Reading a nanobody interface through its side chains

The target is a CBS domain-containing protein from the Terrabacteria group, possibly a single domain of it. The binder is a 124-residue nanobody.

Target sequence: MAARRAGGPNRRGDGTGRDGRNRPACRFPKSAGGCIVGVMATVGEVMSTSLHYVNPTTTVGEAVALMAQHRIGSTLVMEGTRLAGIFTERDTVRALSNSHDAPAHEVSSWMTPDPMTVSPEDSVDSALKTMLDHNFRHLPVMQGGEVVGIVSIRDLARA

Starting design: DVQLVESGGGLVQPGGSLRLSCAYSGSTSNIILMDWYRQAPGKERELVAGIDMDSVFPADSTNYADSVKGRFTISRDSAKNTVYLQMNSLKPEDTAVYYCNAHKIASKEVYDYWGQGTQVTVSS

Computed backbone of the complex, before any changes:
């Protein structure tokens, strides 16, 4: 079995990248630094820059349709240029479990307002710990007061 | 622990098809992601396709390497604890050992598990 590393531009030559030919199998926790050696990936290297936005008055039904169309588990909720929240498939489950007419509700009623964020320079391990500690599966990525990406637990797990 | 067993590899002519299977067993709760990787001789292991095991939507969230988009399809059958890779329009450059990989959350950590691999050979 072999340890997993995300691909990326920081992989060069025999001892530095995902050259994999001589890497030992590894079953250790990723956040503990495991068997993988080399440069630790950053959030910026693994985040999605293909961003999808809704506004606070978008309905739950509309947001779910957007997420299904794009095969994504979350969408950013923007008020103008401000990140107002993040709305996720888990928020959808919570909304439906509480109200039969949840699809007609506004995402602002069920979203995570003013969400925790990470920066592109944060390590994958630190972002993953944040997600695990707070039971989050997605985090917005901010740089200079602007949303520049979104990262999922799956993005971090692969790194 | 999670055990992964791949099957379905073999020899096929260019343009042919194969379906790989990955049976997963053991402590399978909280598997969040299952991926297919491949490693050709002298090359690094590369991600081929992945499927979100943690999604609540009817359509699974999937992703593919650019080199296989439109030709390969990842899917799952949770009743059989199996993930599939349907490989169509196979090319010689698809020749590799294909590995199943699972990521699982346990005790505030993410663990990954690997199968032993199955050989796919595309040769005229």
């Amino acid at each position: 079995m072999a340890a997993r590393r995300a691909g990326g531009p920081n992989r060069r030559g025999d001892g530095t990248g995902r050259d994999g030919r001589n890497r030992p199998a590894c079953r250790f926790p990723k956040s503990a630094g495991g068997c993988i050696v080399g440069v630790m990936a950053t959030v910026g290297e693994v985040m999605s820059t293909s961003l999808h936005y809704v506004n606070p008055t978008t309905t739950v039904g509309e947001a779910v349709a957007l997420m299904a169309q794009h095969r994504i588990g979350s969408t950013l909720v923007m008020e103008g240029t401000r990140l107002a929240g993040i709305f996720t498939e888990r928020d959808t489950v919570r909304a439906l479990s509480n109200s039969h007419d949840a699809p007609a509700h506004e995402v602002s009623s069920w979203m995570t307002p003013d969400p925790m964020t990470v920066s592109p320079e944060d390590s994958v391990d630190s972002a993953l710990k944040t997600m695990l500690d707070h039971n989050f599966r997605h985090l917005p990525v901010m740089q200079g007061g602007e949303v520049v990406g979104i990262v999922s637990i799956r993005d971090l797990a692969r790194a | 622990d999670v055990q992964l067993v791949e099957s379905g590899g073999g020899l096929v002519q260019p343009g042919g098809s194969l379906r790989l299977s990955c049976a997963y067993s053991g402590s399978t709760s909280n598997i969040i992601l299952m991926d297919w990787y491949r490693q050709a001789p002298g090359k690094e292991r590369e991600l081929v396709a992945g499927i979100d095991m943690d999604s609540v939507f009817p359509a699974d969230s999937t992703n593919y390497a650019d080199s296989v988009k439109g030709r390969f399809t990842i899917s799952r059958d949770s009743a059989k604890n199996t993930v599939y890779l349907q490989m169509n329009s196979l090319k010689p450059e698809d020749t590799a050992v294909y590995y199943c990989n699972a990521h699982k959350i346990a005790s505030k950590e993410v663990y990954d598990y690997w199968g032993q691999g199955t050989q796919v050979t595309v040769s005229s």

Residues are numbered sequentially along each chain, not by an antibody scheme. All structures and binding changes here are computed predictions, and none has been checked by measurement.

The starting design engages the target with all three CDRs. In CDR1, I32 and L33 rest on target I153, R154 and R158, and D35 forms a salt bridge with R158. In CDR2, D52 pairs with target R154 and D54 with target R90 and R137, while S55, V56 and F57 gather around target E89. In CDR3, H103, I105 and V110 cover target L128, L132, I153 and A157. Each round modifies the running best and is compared with it.

Round 1. CDR2 takes two swaps, V to I at position 56 and F to L at position 57. Both old residues lie against target E89, and F57 also meets target M67. The pair is predicted to strengthen binding and becomes the running best. The pose shifts, I56 gains a backbone hydrogen bond to E89, and L57 keeps both neighbours. Aliphatic side chains may seat the loop better, though neither swap can be credited alone.

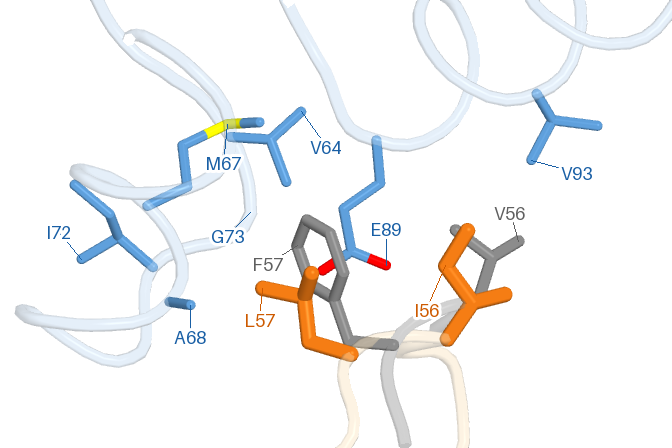
F to L at 57 and V to I at 56 near target M67, E89 and V93, with old side chains gray, new ones orange and target residues blue. The close-ups each come from a single predicted structure, whose polar contacts are dashed; the text goes by what most predictions agree on, which may be fewer bonds.

Round 2. The swaps are I to V at position 56, beside target E89, and H to F at position 103, where the CDR3 histidine touches target A157 and hydrogen-bonds to its backbone. The variant ranks worse and is dropped. V56 trades E89 for target V93, F103 stays on A157 but cannot hydrogen-bond, and the binder's bonds to target R71 disappear. The lost polar contacts plausibly explain the decline.

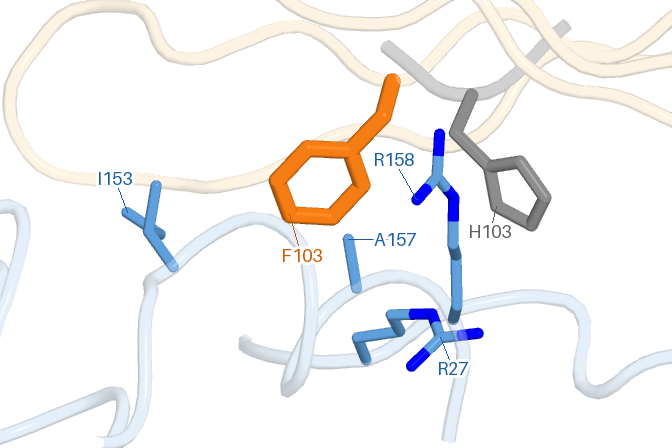
H to F at 103, with target I153, A157 and R158.

Round 3. CDR2 changes from D to E at position 54, where the aspartate forms a salt bridge with target R137. The modelled interaction gets stronger, and E54 is carried forward. It keeps the bridge and also packs against the arginine. The extra methylene probably supplies useful reach and contact surface with no change of charge.

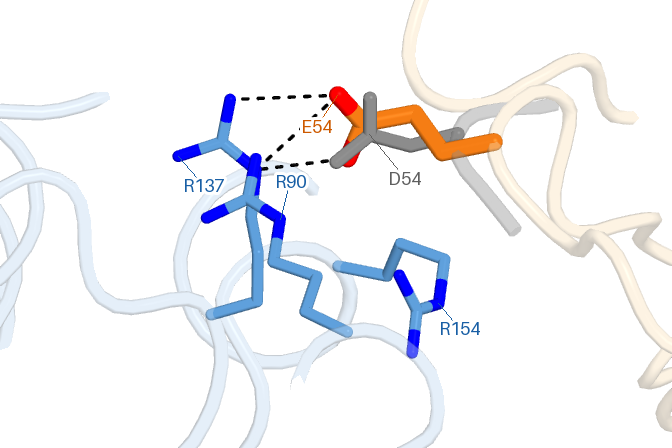
D to E at 54 near target R90, R137 and R154, with the old binder overlaid on the new pose.

Round 4. This round combines E to D at position 54, which pairs with target R137, and I to V at position 56, which touches target E89 and V93. It is predicted to weaken binding, so the running best stands. V56 keeps the same partners, but D54 retains only its salt bridge, and binder A59 leaves target R71. This fits the preference for glutamate in round 3, although valine may contribute.

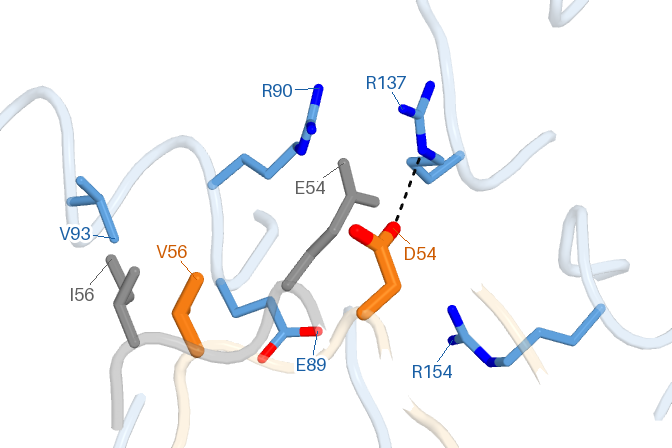
E to D at 54 and I to V at 56, with target E89, V93 and R137.

Round 5. The swap is A to R at position 106, a CDR3 site with no consistent target contact. Predicted binding is essentially unchanged, and alanine stays. R106 hydrogen-bonds to the backbone of target G20, but a bond between a long side chain and a glycine-rich, probably mobile segment may be worth little.

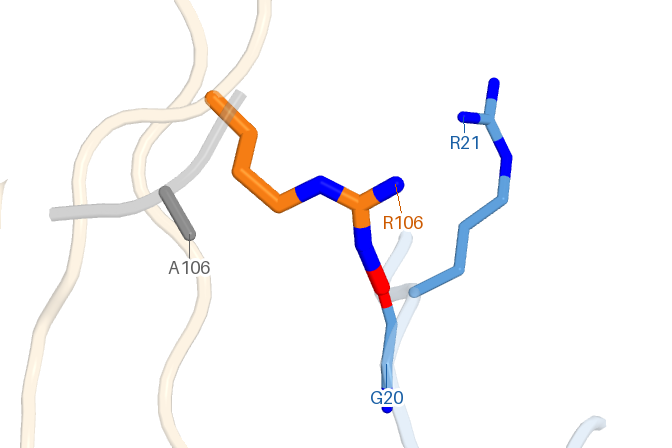
A to R at 106, with target G20 and R21.

Round 6. CDR3 receives E to Y at position 109, which only grazes target L132, and Y to R at position 111, which has no lasting partner. The variant ranks about level and is not kept. Y109 still just brushes L132 and R111 finds no regular contact, suggesting that both sites are peripheral in this design.

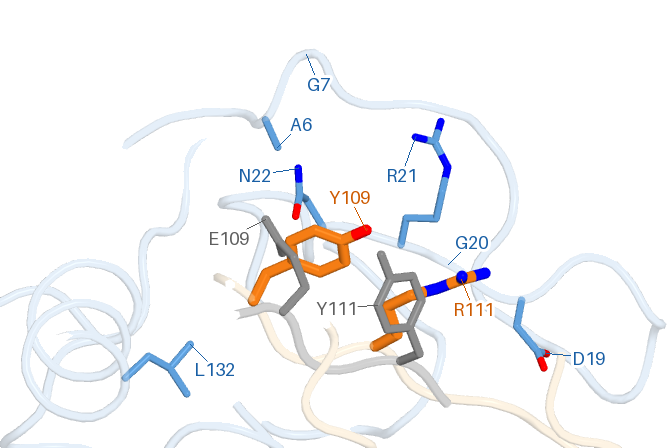
E to Y at 109 and Y to R at 111, with target residues including R21 and L132.

Round 7. The swaps are D to H at position 52 and L to Y at position 57. D52 bridges to target R154 but sits near the like charge of target E89. L57 touches target M67 and E89, with a backbone hydrogen bond to the latter. The pair is predicted to impair binding greatly and is discarded. H52 holds R154 through a hydrogen bond, Y57 loses the backbone bond, and binder residues 59 to 61 let go of target R71. The bulkier rings may displace the loop.

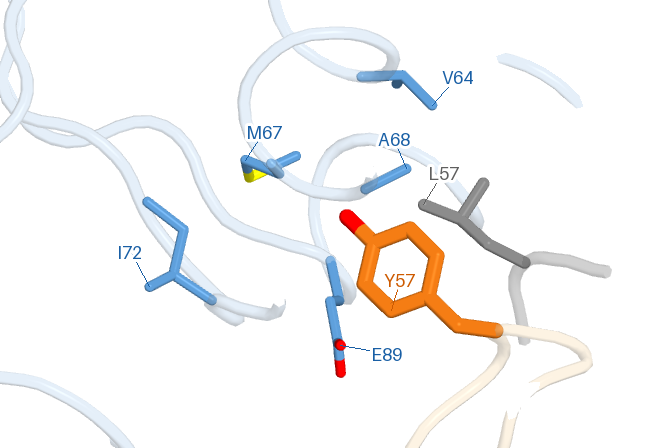
L to Y at 57, with target V64, M67, A68, I72 and E89.

Round 8. CDR2 changes from S to A at position 55, removing a hydroxyl that hydrogen-bonds to target E89. The modelled interaction stays about as strong, and the running best is unchanged. A55 hardly reaches E89, while contacts with target R71 and I72 rearrange. The serine's bond appears dispensable, perhaps because the rearrangement compensates.

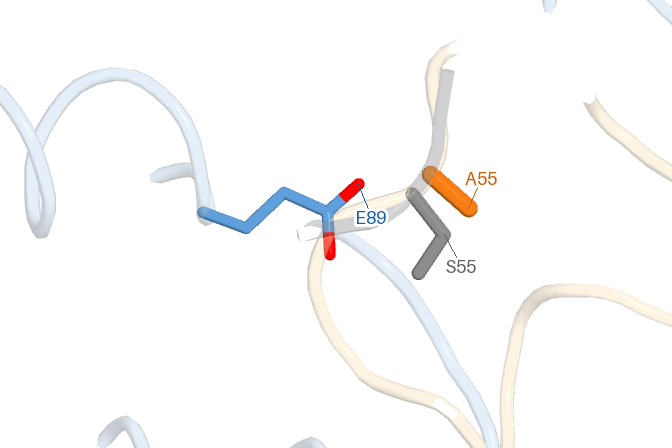
S to A at 55, with target E89.

Round 9. The swaps are E to W at position 54, the partner of target R137, and Y to W at position 111, which has no regular contact. The variant ranks far worse and is set aside. W54 lies against target R137 and I153, and W111 against target R4 and R21. The added packing probably cannot replace the lost salt bridge, though either tryptophan could be costly.

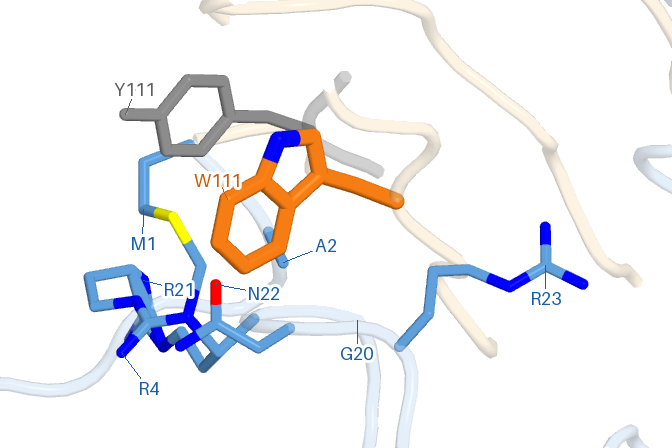
Y to W at 111, with target residues including R4 and R21.

Round 10. CDR3 changes from I to F at position 105, which rests on target L132. This is predicted to weaken binding sharply, and isoleucine stays. The variant has no reliable pose, so its contacts cannot be read. Both side chains are hydrophobic, which suggests that the ring's size or shape is the problem.

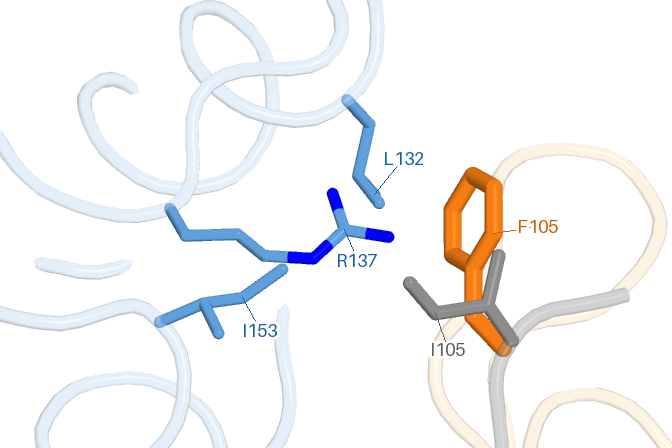
I to F at 105 near target L132, R137 and I153, with the variant overlaid on the earlier design's pose.

Round 11. CDR2 takes D to N at position 52, which pairs with target R154 close to target E89, and S to A at position 55, which hydrogen-bonds to E89. The pair is predicted to improve binding and becomes the running best. N52 hydrogen-bonds to R154, A55 only skims E89, and binder A59 and D60 gain contacts with target A68, I72 and G73. Since alanine alone made little difference in round 8, asparagine is the likelier cause: it keeps hold of R154 without repelling E89.

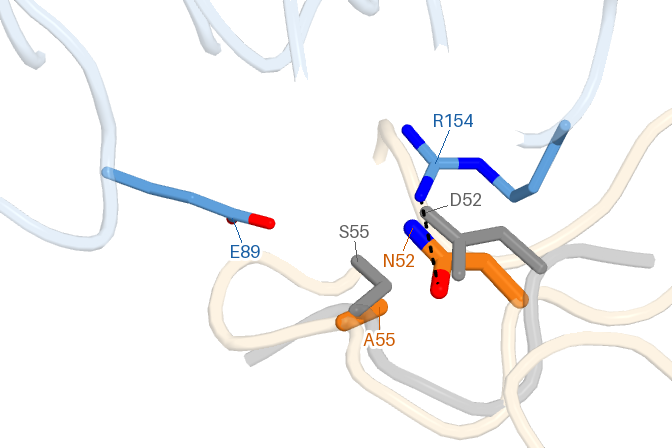
D to N at 52 and S to A at 55, with target E89 and R154.

Round 12. The CDR3 swaps are D to Q at position 112, which brushes target R4 to A6, and Y to W at position 113, which rests on target A6. The ranking hardly moves, and neither is kept. Q112 makes a backbone-to-backbone hydrogen bond with R4 and W113 meets target A3, while the binder framework loses target G8 and P9. These gains and losses may simply cancel.

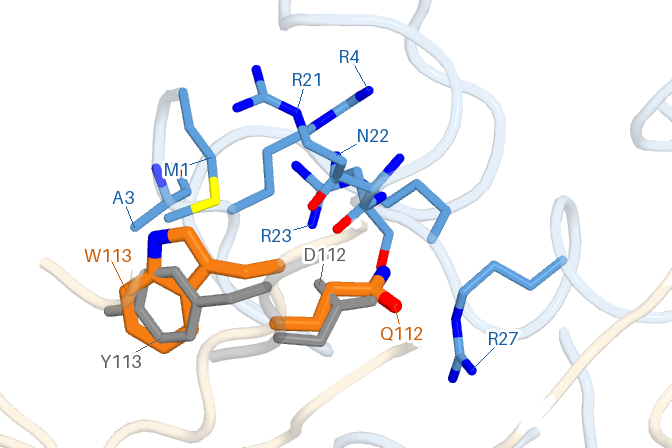
D to Q at 112 and Y to W at 113, with target residues including A3 and R4.

Round 13. The swaps are D to Q at position 35, the CDR1 partner of target R158, and Y to I at position 111, which now touches target M1 and A2. The modelled interaction gets much weaker, and the running best stands. No pose can be assigned with confidence. Losing the salt bridge is a likely cause, but its effect is not isolated.

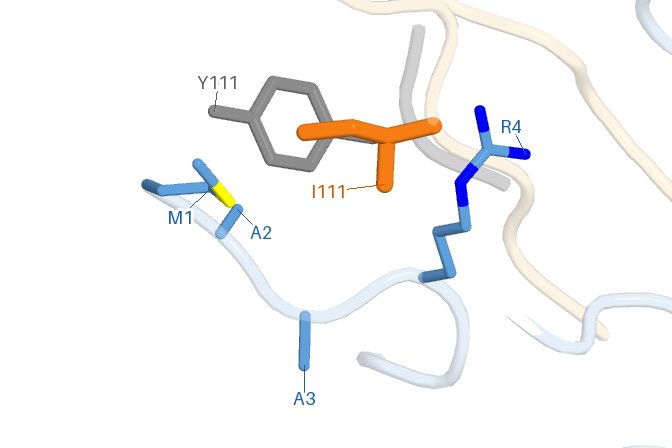
Y to I at 111 near target M1 to R4, with the variant overlaid on the earlier design's pose.

Round 14. This round pairs L to S at position 33, which lies against target R154 and R158, with Y to H at position 113, on target A6. The variant ranks worse and is dropped. S33 reaches only R154, and H113 has no stable partner. Serine is probably too small to cover both arginine stems, and lost contacts with the target's N-terminal segment may add to the cost.

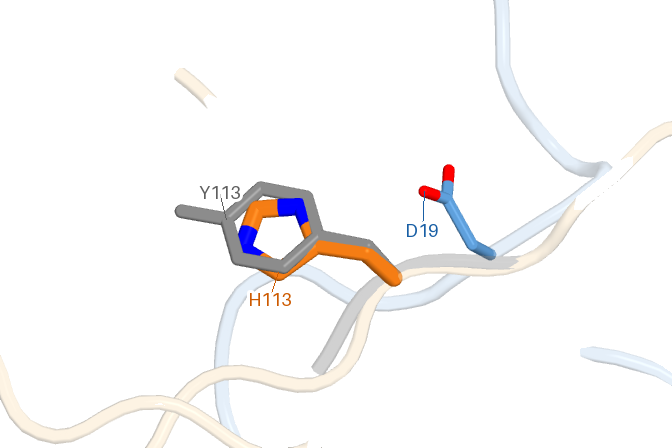
Y to H at 113 with target D19, showing the old binder overlaid on the new pose.

Round 15. The swaps are N to L at position 52, which hydrogen-bonds to target R154, and Y to L at position 111, on target M1 and A2. They are predicted to impair binding severely and are not kept. L52 touches R154 without a hydrogen bond, and L111 loses its partners. Even a new salt bridge from binder E54 to target R90 does not compensate. A nonpolar group may be ill-suited to the charged surroundings of position 52, though both swaps could matter.

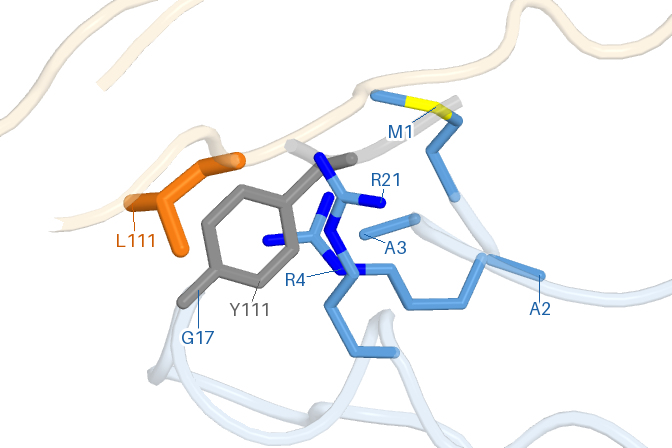
Y to L at 111, with target M1 to R4, G17 and R21.

Round 16. CDR1 takes L to F at position 33, which touches target R154 and R158, and D to L at position 35, which bridges to R158. The variant ranks far worse, yields no trustworthy pose and is discarded. As in round 13, R158 loses its acidic partner, although crowding by phenylalanine is also possible.

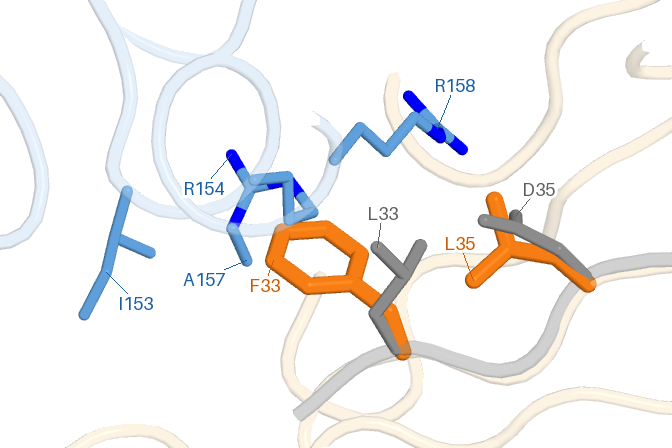
L to F at 33 and D to L at 35 near target R154 and R158, with the variant overlaid on the earlier design's pose.

The overall best is the design from round 11. It has a confidently modelled interface and ranks far better than the start. All its changes lie in CDR2: N52, E54, A55, I56 and L57.

Final design: DVQLVESGGGLVQPGGSLRLSCAYSGSTSNIILMDWYRQAPGKERELVAGINMEAILPADSTNYADSVKGRFTISRDSAKNTVYLQMNSLKPEDTAVYYCNAHKIASKEVYDYWGQGTQVTVSS

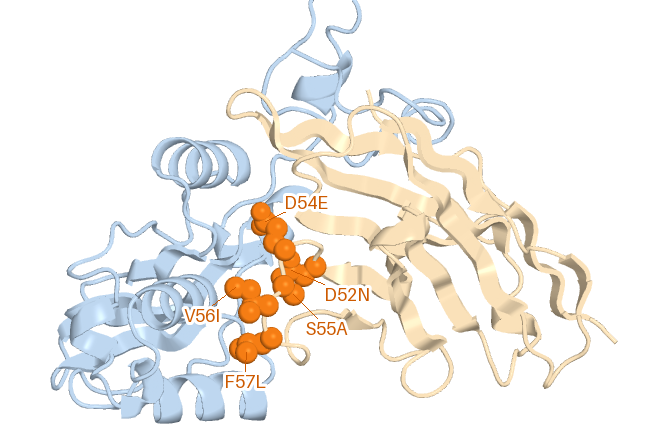
The final complex, with the target pale blue, the binder pale orange and side chains that differ from the start as orange spheres.

The predictions favor a binder that meets this target's arginines with well-placed acids: D35 for target R158, and the longer E54 for target R137. At position 52, between target R154 and E89, they favor a small, neutral hydrogen-bonding residue such as asparagine. Aliphatic side chains suit the packing sites, with binder L33 on target R154 and R158, I56 and L57 around target M67, E89 and V93, and I105 and V110 on the patch of target L128 and L132. Binder H103 offers a hydrogen bond to the backbone of target A157, while position 55 can do without one.

The predictions argue against a bulky ring at position 105 and, less directly because the swaps were paired, against rings at 33, 52, 54 and 57 or removing the acids at 35 and 54. New contacts with the target's N-terminal segment bring no predicted gain.